The binder covers a patch made mostly of loops on the head-tail adaptor protein of Mycobacterium avium complex. One loop mixes charged and bulky hydrophobic side chains, and beside it lie a second loop, a short helix and part of a strand.

Target sequence: MPQNPGALAITFNPPGDFVVDKYHTVPASEGASPFTQVGCTKQPISVRDKIDNTAYSEATHKIYTPYNTNTAQISAEWTAVYNGISYRVMGIEITPDDWGRIDFCRFICKQQEG

The starting binder is an antibody Fv: VH: QVQLQQSGAELVKPGASVKLSCKASGYTFTGKYMQWVKQRPGQGLEWIGEIDLKKGEANYNQKFKGKATLTVDTSSSTAYMQLSSLTSEDSAVYYCANFPKKGQYWGQGTTLTVSS VL: DVVMTQTPLSLPVSLGDQASISCRSSQSYLPNNVELYAHWYLQKPGQSPKLLIYKNSKRASGVPDRFSGSGSGTDFTLKISRVEAEDLGVYFCSQVYLWLLTFGGGTKLEIK

This is the structural model for those sequences.
């Protein structure tokens, strides 16, 4: 059931390689699992965003999510997937209000070739 | 000036329930959440929980789950807290507070006395 | 869980003295390595709490400059450079961790 009309559902995947031995494939990341987050927004990155942080020179999009125990796990190199298009998380921007409360996370992302 | 007006003092018997109110005076709510805080006589401040004033969704201190129920009536700009199964440990002053982007507003407090 | 530990519990002073109140938090970061803020309140007898300092060191509107806050990480301090009679009461520190608002146990500032 949609949480907010027009709001996006985006799947977030932790980064990870599988460690392969002769008989098994084992995920490299043990602490986090993929999840789908509703209530997201996706926007093209702005010129201001790139000026404010030169590490974002190759960024293409910004993704906003609610702040919760799932989205708090997302870090650099996680992948967001929406409509079959992958976006690699380059940076996370979380700004508490003056009281320390966080309502949303802002992820700076690069669209992967697709 | 914005004020939070809380309901008057209550004297109730053990086992009863009570519903306390907190109304924005002269303003609609400005902060997203209404906070509720307990203070027993001569003791410190204890957070009970908060309620989203638009959505009516609450977050609780685990200690107060099942004890407190937070609601809001947006049409009257009034937040409510119901306390159930009252005991002497519930005797306290209860504050509501609203933390907008600038400033904080605290109600004057409601004294609840639970006595046999 | 956040536990905020205030010291001292009682602080007797003479008017005009400097006063210093400490607060230690059990948490220094949110899960995303975002630093936590400390806030300070004064509660005078018979009154609701009043915000003095927010975001570690910022004075709330109308708060005299004799009040100052400092600290980061887990250790925070409130200082009053010259205590006046209107400053007497109970001081609380607080933090928000995720949704949880937590208060220290309080420090009573009182006349010797």
């Amino acid at each position: 059931m949609p949480q907010n009309p027009g709001a996006l559902a985006i799947t977030f995947n932790p980064p990870g390689d599988f460690v392969v031995d002769k008989y098994h494939t084992v995920p490299a990341s043990e602490g986090a699992s993929p999840f789908t987050q509703v209530g997201c927004t996706k926007q093209p990155i702005s010129v201001r965003d790139k000026i404010d942080n030169t590490a974002y020179s190759e960024a293409t999009h910004k993704i906003y999510t609610p702040y919760n125990t799932n989205t708090a796990q997302i870090s650099a190199e996680w992948t967001a997937v929406y409509n079959g298009i992958s976006y690699r998380v380059m940076g996370i921007e979380i700004t508490p209000d003056d009281w320390g409360r966080i309502d949303f996370c802002r992820f700076i992302c690069k669209q992967q070739e697709g | 000036q914005v004020q939070l007006q809380q309901s008057g003092a209550e004297l109730v018997k053990p086992g009863a329930s009570v519903k306390l109110s907190c109304k924005a005076s002269g303003y609609t709510f400005t902060g997203k959440y209404m906070q509720w805080v307990k203070q027993r006589p001569g003791q410190g401040l204890e957070w009970i929980g908060e309620i989203d004033l638009k959505k009516g969704e609450a977050n609780y201190n685990q200690k107060f789950k099942g004890k407190a129920t937070l609601t809001v009536d947006t049409s009257s700009s009034t937040a409510y807290m119901q306390l159930s199964s009252l005991t002497s440990e519930d005797s306290a002053v209860y504050y509501c507070a609203n933390f907008p982007k600038k400033g904080q507003y605290w109600g004057q407090g409601t004294t609840l006395t639970v006595s046999s | 869980d956040v536990v905020m530990t205030q010291t001292p519990l009682s602080l007797p002073v003479s008017l005009g003295d400097q006063a210093s109140i400490s607060c230690r938090s059990s948490q220094s970061y949110l899960p995303n390595n975002v630093e936590l803020y400390a806030h300070w309140y004064l509660q005078k007898p018979g009154q609701s709490p009043k915000l003095l300092i927010y975001k570690n060191s910022k004075r709330a509107s109308g708060v005299p400059d004799r009040f100052s806050g400092s600290g980061s990480g887990t250790d925070f301090t409130l200082k009053i450079s010259r205590v006046e009679a209107e400053d007497l009461g109970v001081y609380f520190c607080s933090q928000v961790y995720l949704w949880l608002l937590t208060f220290g146990g309080g420090t009573k500032l009182e006349i010797k």

Numbering runs sequentially along each chain. All structures and all verdicts on binding here are computed rather than measured.

At the start, VH and VL residues surround the target's Trp99. VL Lys55, VH Glu50 and VH Lys32 form salt bridges with target Asp98, Arg101 and Asp103, respectively. Each trial is compared with the template, the best design so far.

VL Y37S with VL H39F: keep or toss? Either, since predicted binding is about the same, and the template stays. In CDR-L1, Tyr37 only grazes target Asp97, Asp98 and Gly100, and serine makes no lasting contact. Phe39 still lies against target Trp99 but cannot make histidine's hydrogen bond to its backbone, so that bond appears dispensable.

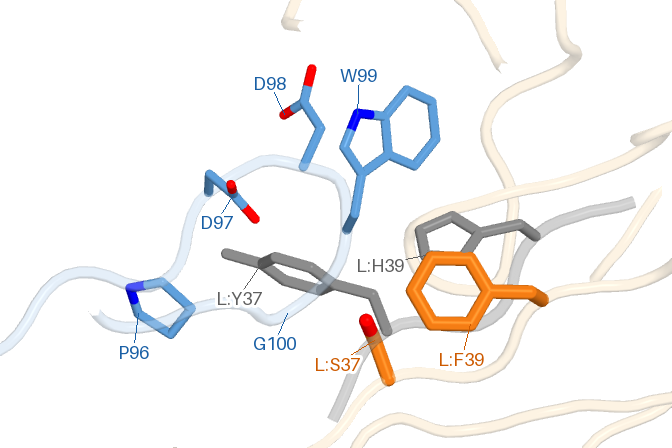
VL H39F and Y37S near target Asp98, Trp99 and Gly100, with old side chains gray, new ones orange and target residues blue. Throughout, dashed lines are the polar contacts of just the one model drawn; only those that persist from model to model count as bonds in the text.

Is the binder worse after VL N32K and VL Y37H? Yes, it is predicted to bind worse. Asn32, in CDR-L1, hydrogen-bonds to the backbone of target Ala72 and touches Ala72 and Ile94. A long, charged lysine may suit that nonpolar spot poorly, but the variant cannot be placed reliably, and either substitution could be responsible.

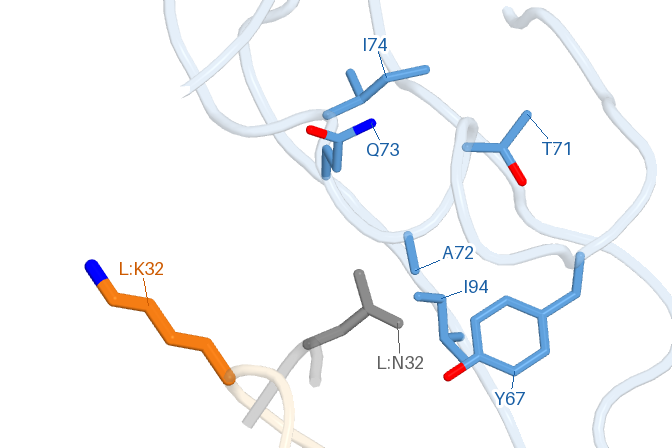
VL N32K near target Ala72 and Ile94, with the variant laid onto the template's pose.

Which binds more tightly, the template or a variant with VH Y33F and VH K101R? Neither; they look equivalent in the model. Removing the hydroxyl at CDR-H1 position 33 costs a hydrogen bond to target Arg101, but the ring stays against that arginine, which may be what matters. In CDR-H3, the new arginine only brushes the target, much as lysine does.

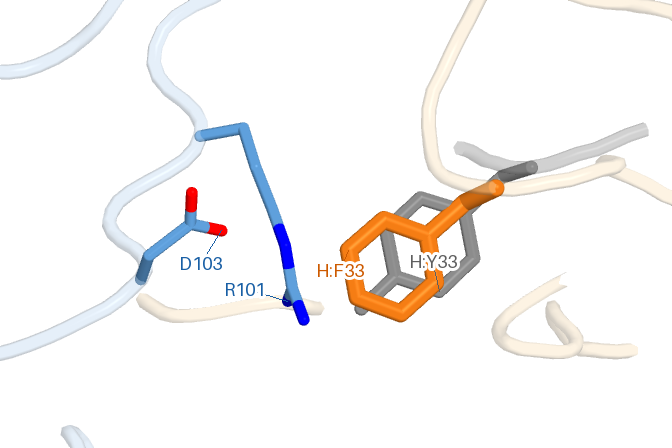
VH Y33F beside target Arg101 and Asp103.

Does the binder attach better after VH P100R and VL V96I? No, it is expected to attach about as before. VH position 100 hydrogen-bonds to target Trp99 through its backbone, which arginine can supply as well as proline. In CDR-L3, the slightly larger isoleucine meets target Trp99 and Gly100 just as valine does.

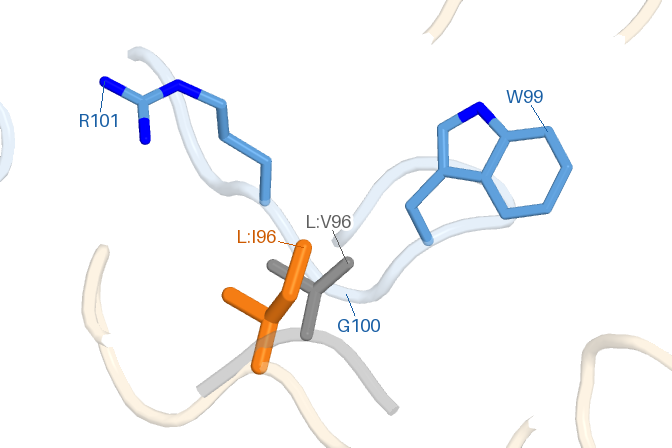
VL V96I beside target Trp99, Gly100 and Arg101.

Keep or toss VH F99Y together with VL P31E, Y37G and Y54W? Either; computed binding hardly moves. Both aromatic swaps preserve contacts, VH Tyr99 with target Trp99 and framework VL Trp54 with target Asp98 and Trp99. VL positions 31 and 37 give up only glancing contacts. VL Tyr29 newly reaches target Ile94 and Ile102, and VL Leu36 reaches Pro96, without a net gain.

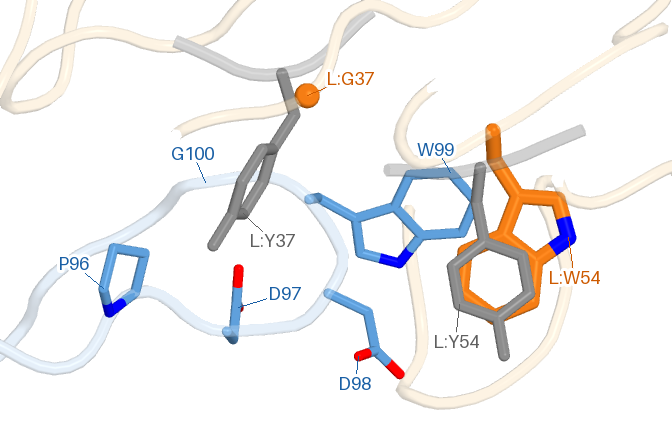
VL Y54W and Y37G along the target loop from Pro96 to Gly100.

Do VH N59G and VL K55D make a worse binder? Yes, the prediction is far worse. VH Asn59 only skims target Arg101, whereas Lys55 in CDR-L2 rests against target Asp98 and forms a salt bridge with it. Aspartate would put two negative charges together. That is the likelier cause, though the substitutions are not separated and the variant has no dependable pose.

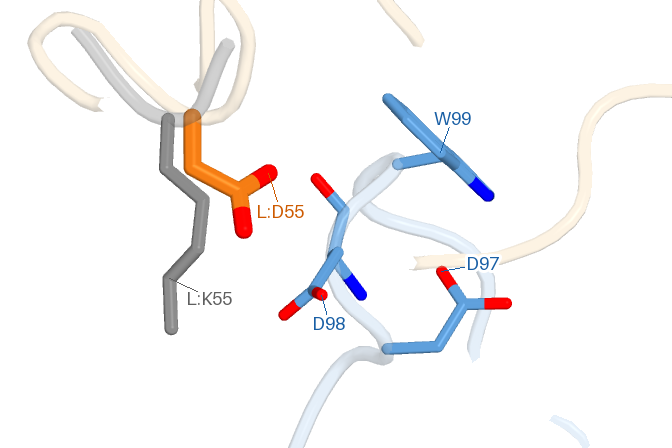
VL K55D near target Asp98, with the variant laid onto the template's pose.

Compare the template with a variant carrying VH Y33F and VH P100E: which holds the target more tightly? Neither, by prediction. Phe33 again keeps its contact with target Arg101 without the hydrogen bond. Glu100 keeps the backbone bond to target Trp99, although VL Val96 loses touch with that tryptophan. VH position 100 thus tolerates either charge, consistent with a backbone role.

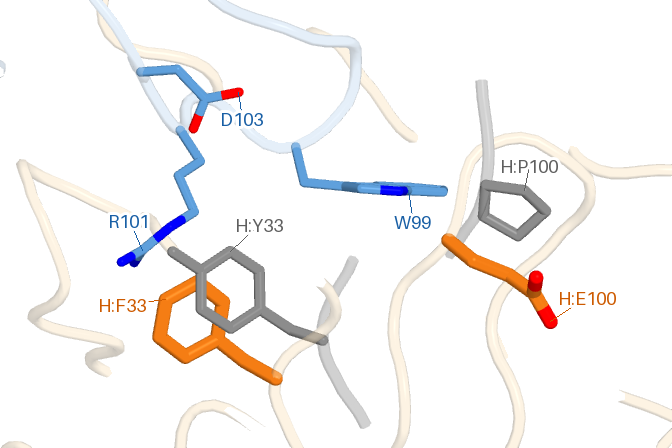
VH Y33F and P100E with target Trp99, Arg101 and Asp103.

Does attachment improve with VL P31Y, V34Y, Y54G and W99D? No, it is predicted to be far weaker. In the template, VL Val34 sits against target Ile94 and Pro96, VL Tyr54 against Asp98 and Trp99, and VL Trp99 against Asn68, while VL Pro31 is peripheral. Glycine removes a ring from the central cluster, and the new tyrosines may crowd CDR-L1. With no trustworthy pose, blame cannot be assigned.

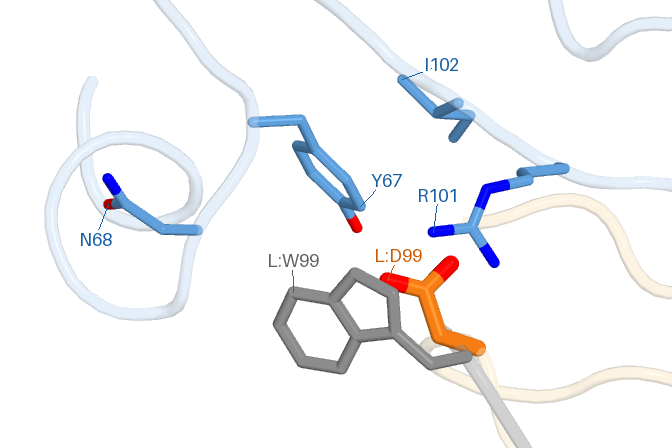
VL W99D near target Asn68, Arg101 and Ile102, with the variant laid onto the template's pose.

VH Q104Y plus VL N32F, V34W and Y37N: keep or toss? Toss, as modelled binding worsens. VH Gln104 borders target Trp99, and VL Asn32 and Val34 share target Ile94. All three become bulky aromatics, while the lightly engaged VL Tyr37 shrinks. Crowding is plausible, especially as both variants that enlarge VL Val34 fare poorly, but the binding geometry is too uncertain to confirm it.

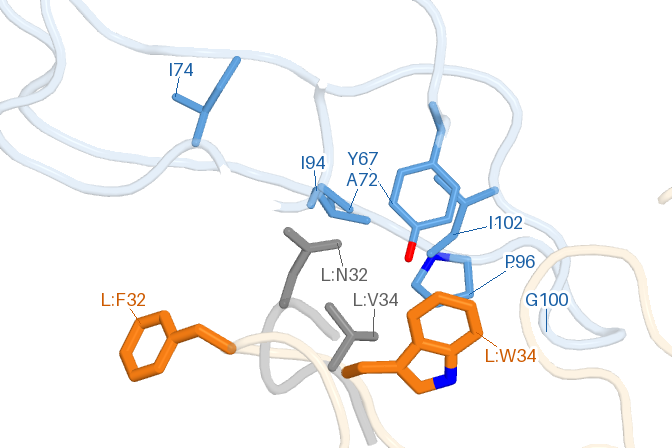
VL N32F and V34W near target Ala72, Ile94 and Pro96, with the variant laid onto the template's pose.

Is the binder worse with VL L30Y and VL W99N? No, it is predicted to bind better, and this becomes the template. In CDR-L1, Tyr30 retains leucine's contact with target Ile102 and extends to Tyr67. In CDR-L3, Asn99 trades tryptophan's contact with target Asn68 for one with Arg101 and a hydrogen bond to the Ile102 backbone. VL Asn32 also shifts, leaving target Ile94 and bonding to the Ile92 backbone. A longer aromatic reach and a compact polar group could both contribute.

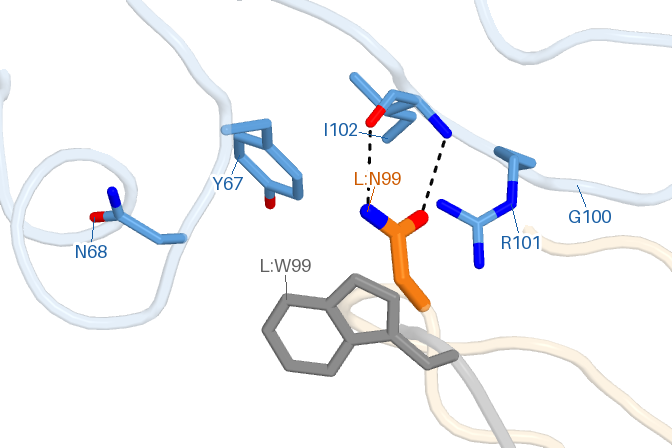
VL W99N among target Asn68, Arg101 and Ile102.

Which binds more tightly, this template or its VL N32H and VL L98F variant? The variant does in the model, so both substitutions carry forward. His32 replaces asparagine's bond to the target Ile92 backbone with one to the Ile74 backbone, and its ring nestles against Ala72, Ile92 and Ile94. In CDR-L3, Phe98 spreads from leucine's partner, target Tyr67, to Asn68, Thr69 and Ala72. The broader coverage seems to outweigh losses elsewhere, including VL Asn99's hydrogen bond to target Ile102.

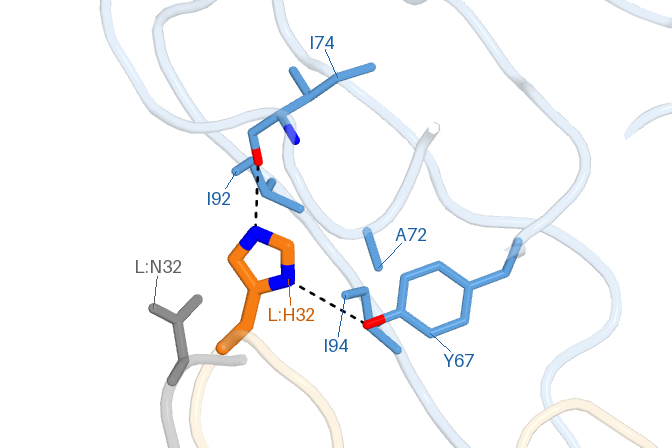
VL N32H beside target Ala72, Ile74, Ile92 and Ile94, with the old binder laid onto the new pose.

Does the binder attach better after VL K55R and VL V96W? No, predicted attachment is about as before, and the template stands. Arg55 preserves the salt bridge to target Asp98 and adds close contact, suggesting that either positive side chain serves. Trp96 meets the same target residues as valine, Gly100 and Arg101. VH gains hydrogen bonds to this loop while VL Asn99 loses contact with Arg101, with no net benefit.

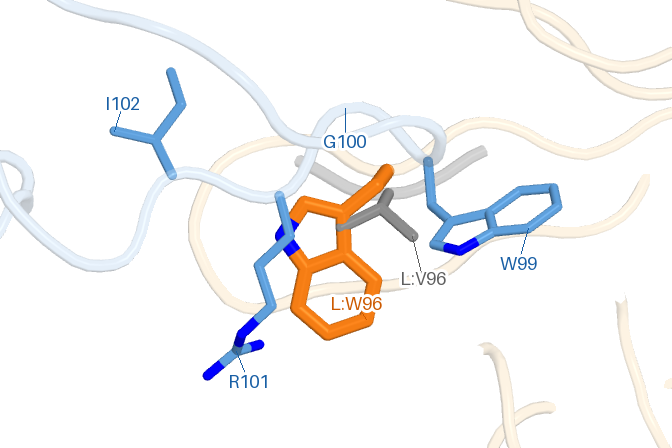
VL V96W beside target Gly100 and Arg101.

Keep or toss VL H32D with VL N99R? Toss; binding is expected to worsen. Asp32 hydrogen-bonds to target Tyr67 and still touches Ile94, but lacks histidine's contacts with Ala72, Ile92 and the Ile74 backbone. Arg99 stays against target Arg101, as asparagine does, but now brings like charges together. Lost packing, repulsion or both could explain the drop.

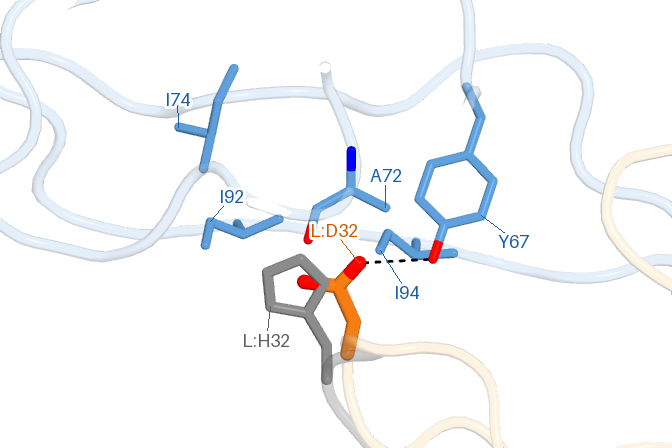
VL H32D near target Tyr67, Ala72, Ile74, Ile92 and Ile94.

Is the binder worse after VH K101P with VL Y29R, Y37L and V96T? No, computed binding improves, and all four are kept. VH Pro101 is marginal to the interface, like the lysine before it, and neither residue at VL position 29 holds a steady contact. VL Leu37 keeps target Gly100 but drops Asp98, while VL Thr96 keeps Arg101 but drops Gly100. These contacts do not explain the gain. Nearby, however, VH Phe99 and Lys102 gain backbone hydrogen bonds to target Trp99 and Asp98, and VL His32 reaches Tyr67. Proline might steady CDR-H3, though similar bonds accompany VL K55R and V96W without benefit.

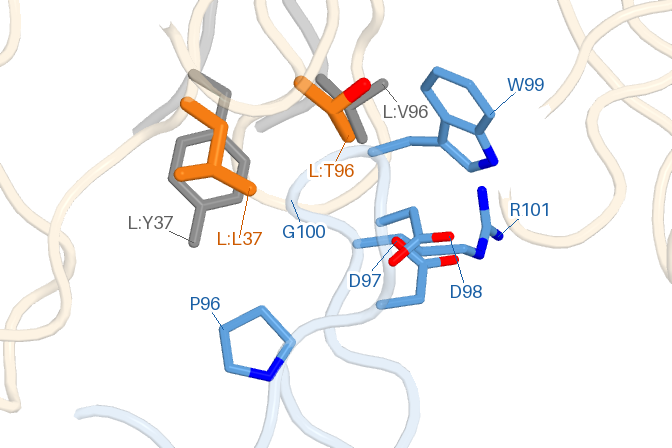
VL Y37L and V96T beside target Asp98, Gly100 and Arg101.

This is the best design overall, carrying VH K101P and VL Y29R, L30Y, N32H, Y37L, V96T, L98F and W99N. It is predicted to bind far better than the starting design, with moderate confidence in the modelled interface.

Its sequence is: VH: QVQLQQSGAELVKPGASVKLSCKASGYTFTGKYMQWVKQRPGQGLEWIGEIDLKKGEANYNQKFKGKATLTVDTSSSTAYMQLSSLTSEDSAVYYCANFPPKGQYWGQGTTLTVSS VL: DVVMTQTPLSLPVSLGDQASISCRSSQSRYPHNVELLAHWYLQKPGQSPKLLIYKNSKRASGVPDRFSGSGSGTDFTLKISRVEAEDLGVYFCSQTYFNLLTFGGGTKLEIK

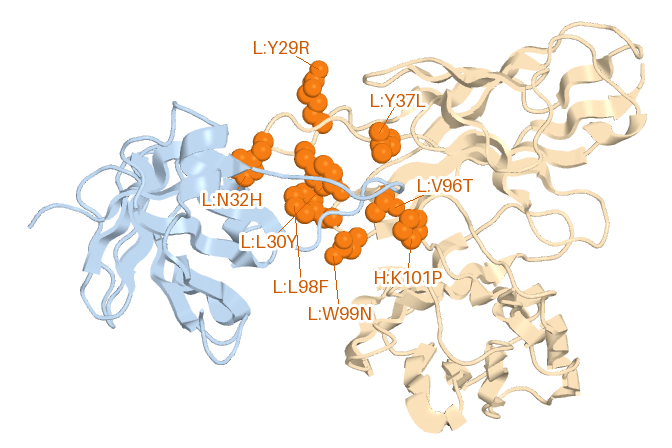
The whole final complex, with the target pale blue, the binder pale orange and side chains that differ from the start as orange spheres.

Against this target, the predictions favor enclosing its Trp99 with rings at VH 99, VL 39 and VL 54, supported by VL Leu51, VH Gln104 and backbone hydrogen bonds from CDR-H3. Around that core they favor complementary charges: lysine or arginine at VL 55 for target Asp98, VH Glu50 for Arg101 and VH Lys32 for Asp103, although the last two are never varied. VH 33 works with either tyrosine or phenylalanine, and VH 100 and VL 96 accept varied side chains.

On the neighboring surface, the favored designs place aromatic rings at VL 30 and 98 against target Tyr67, histidine at VL 32 among Ala72, Ile74, Ile92 and Ile94, and a small neutral polar residue at VL 99 beside Arg101. Because substitutions come in groups, the warnings are inferences: avoid like charges facing target Asp98 or Arg101, a charged residue at VL 32, bulky rings at VL 34 and loss of the ring at VL 54.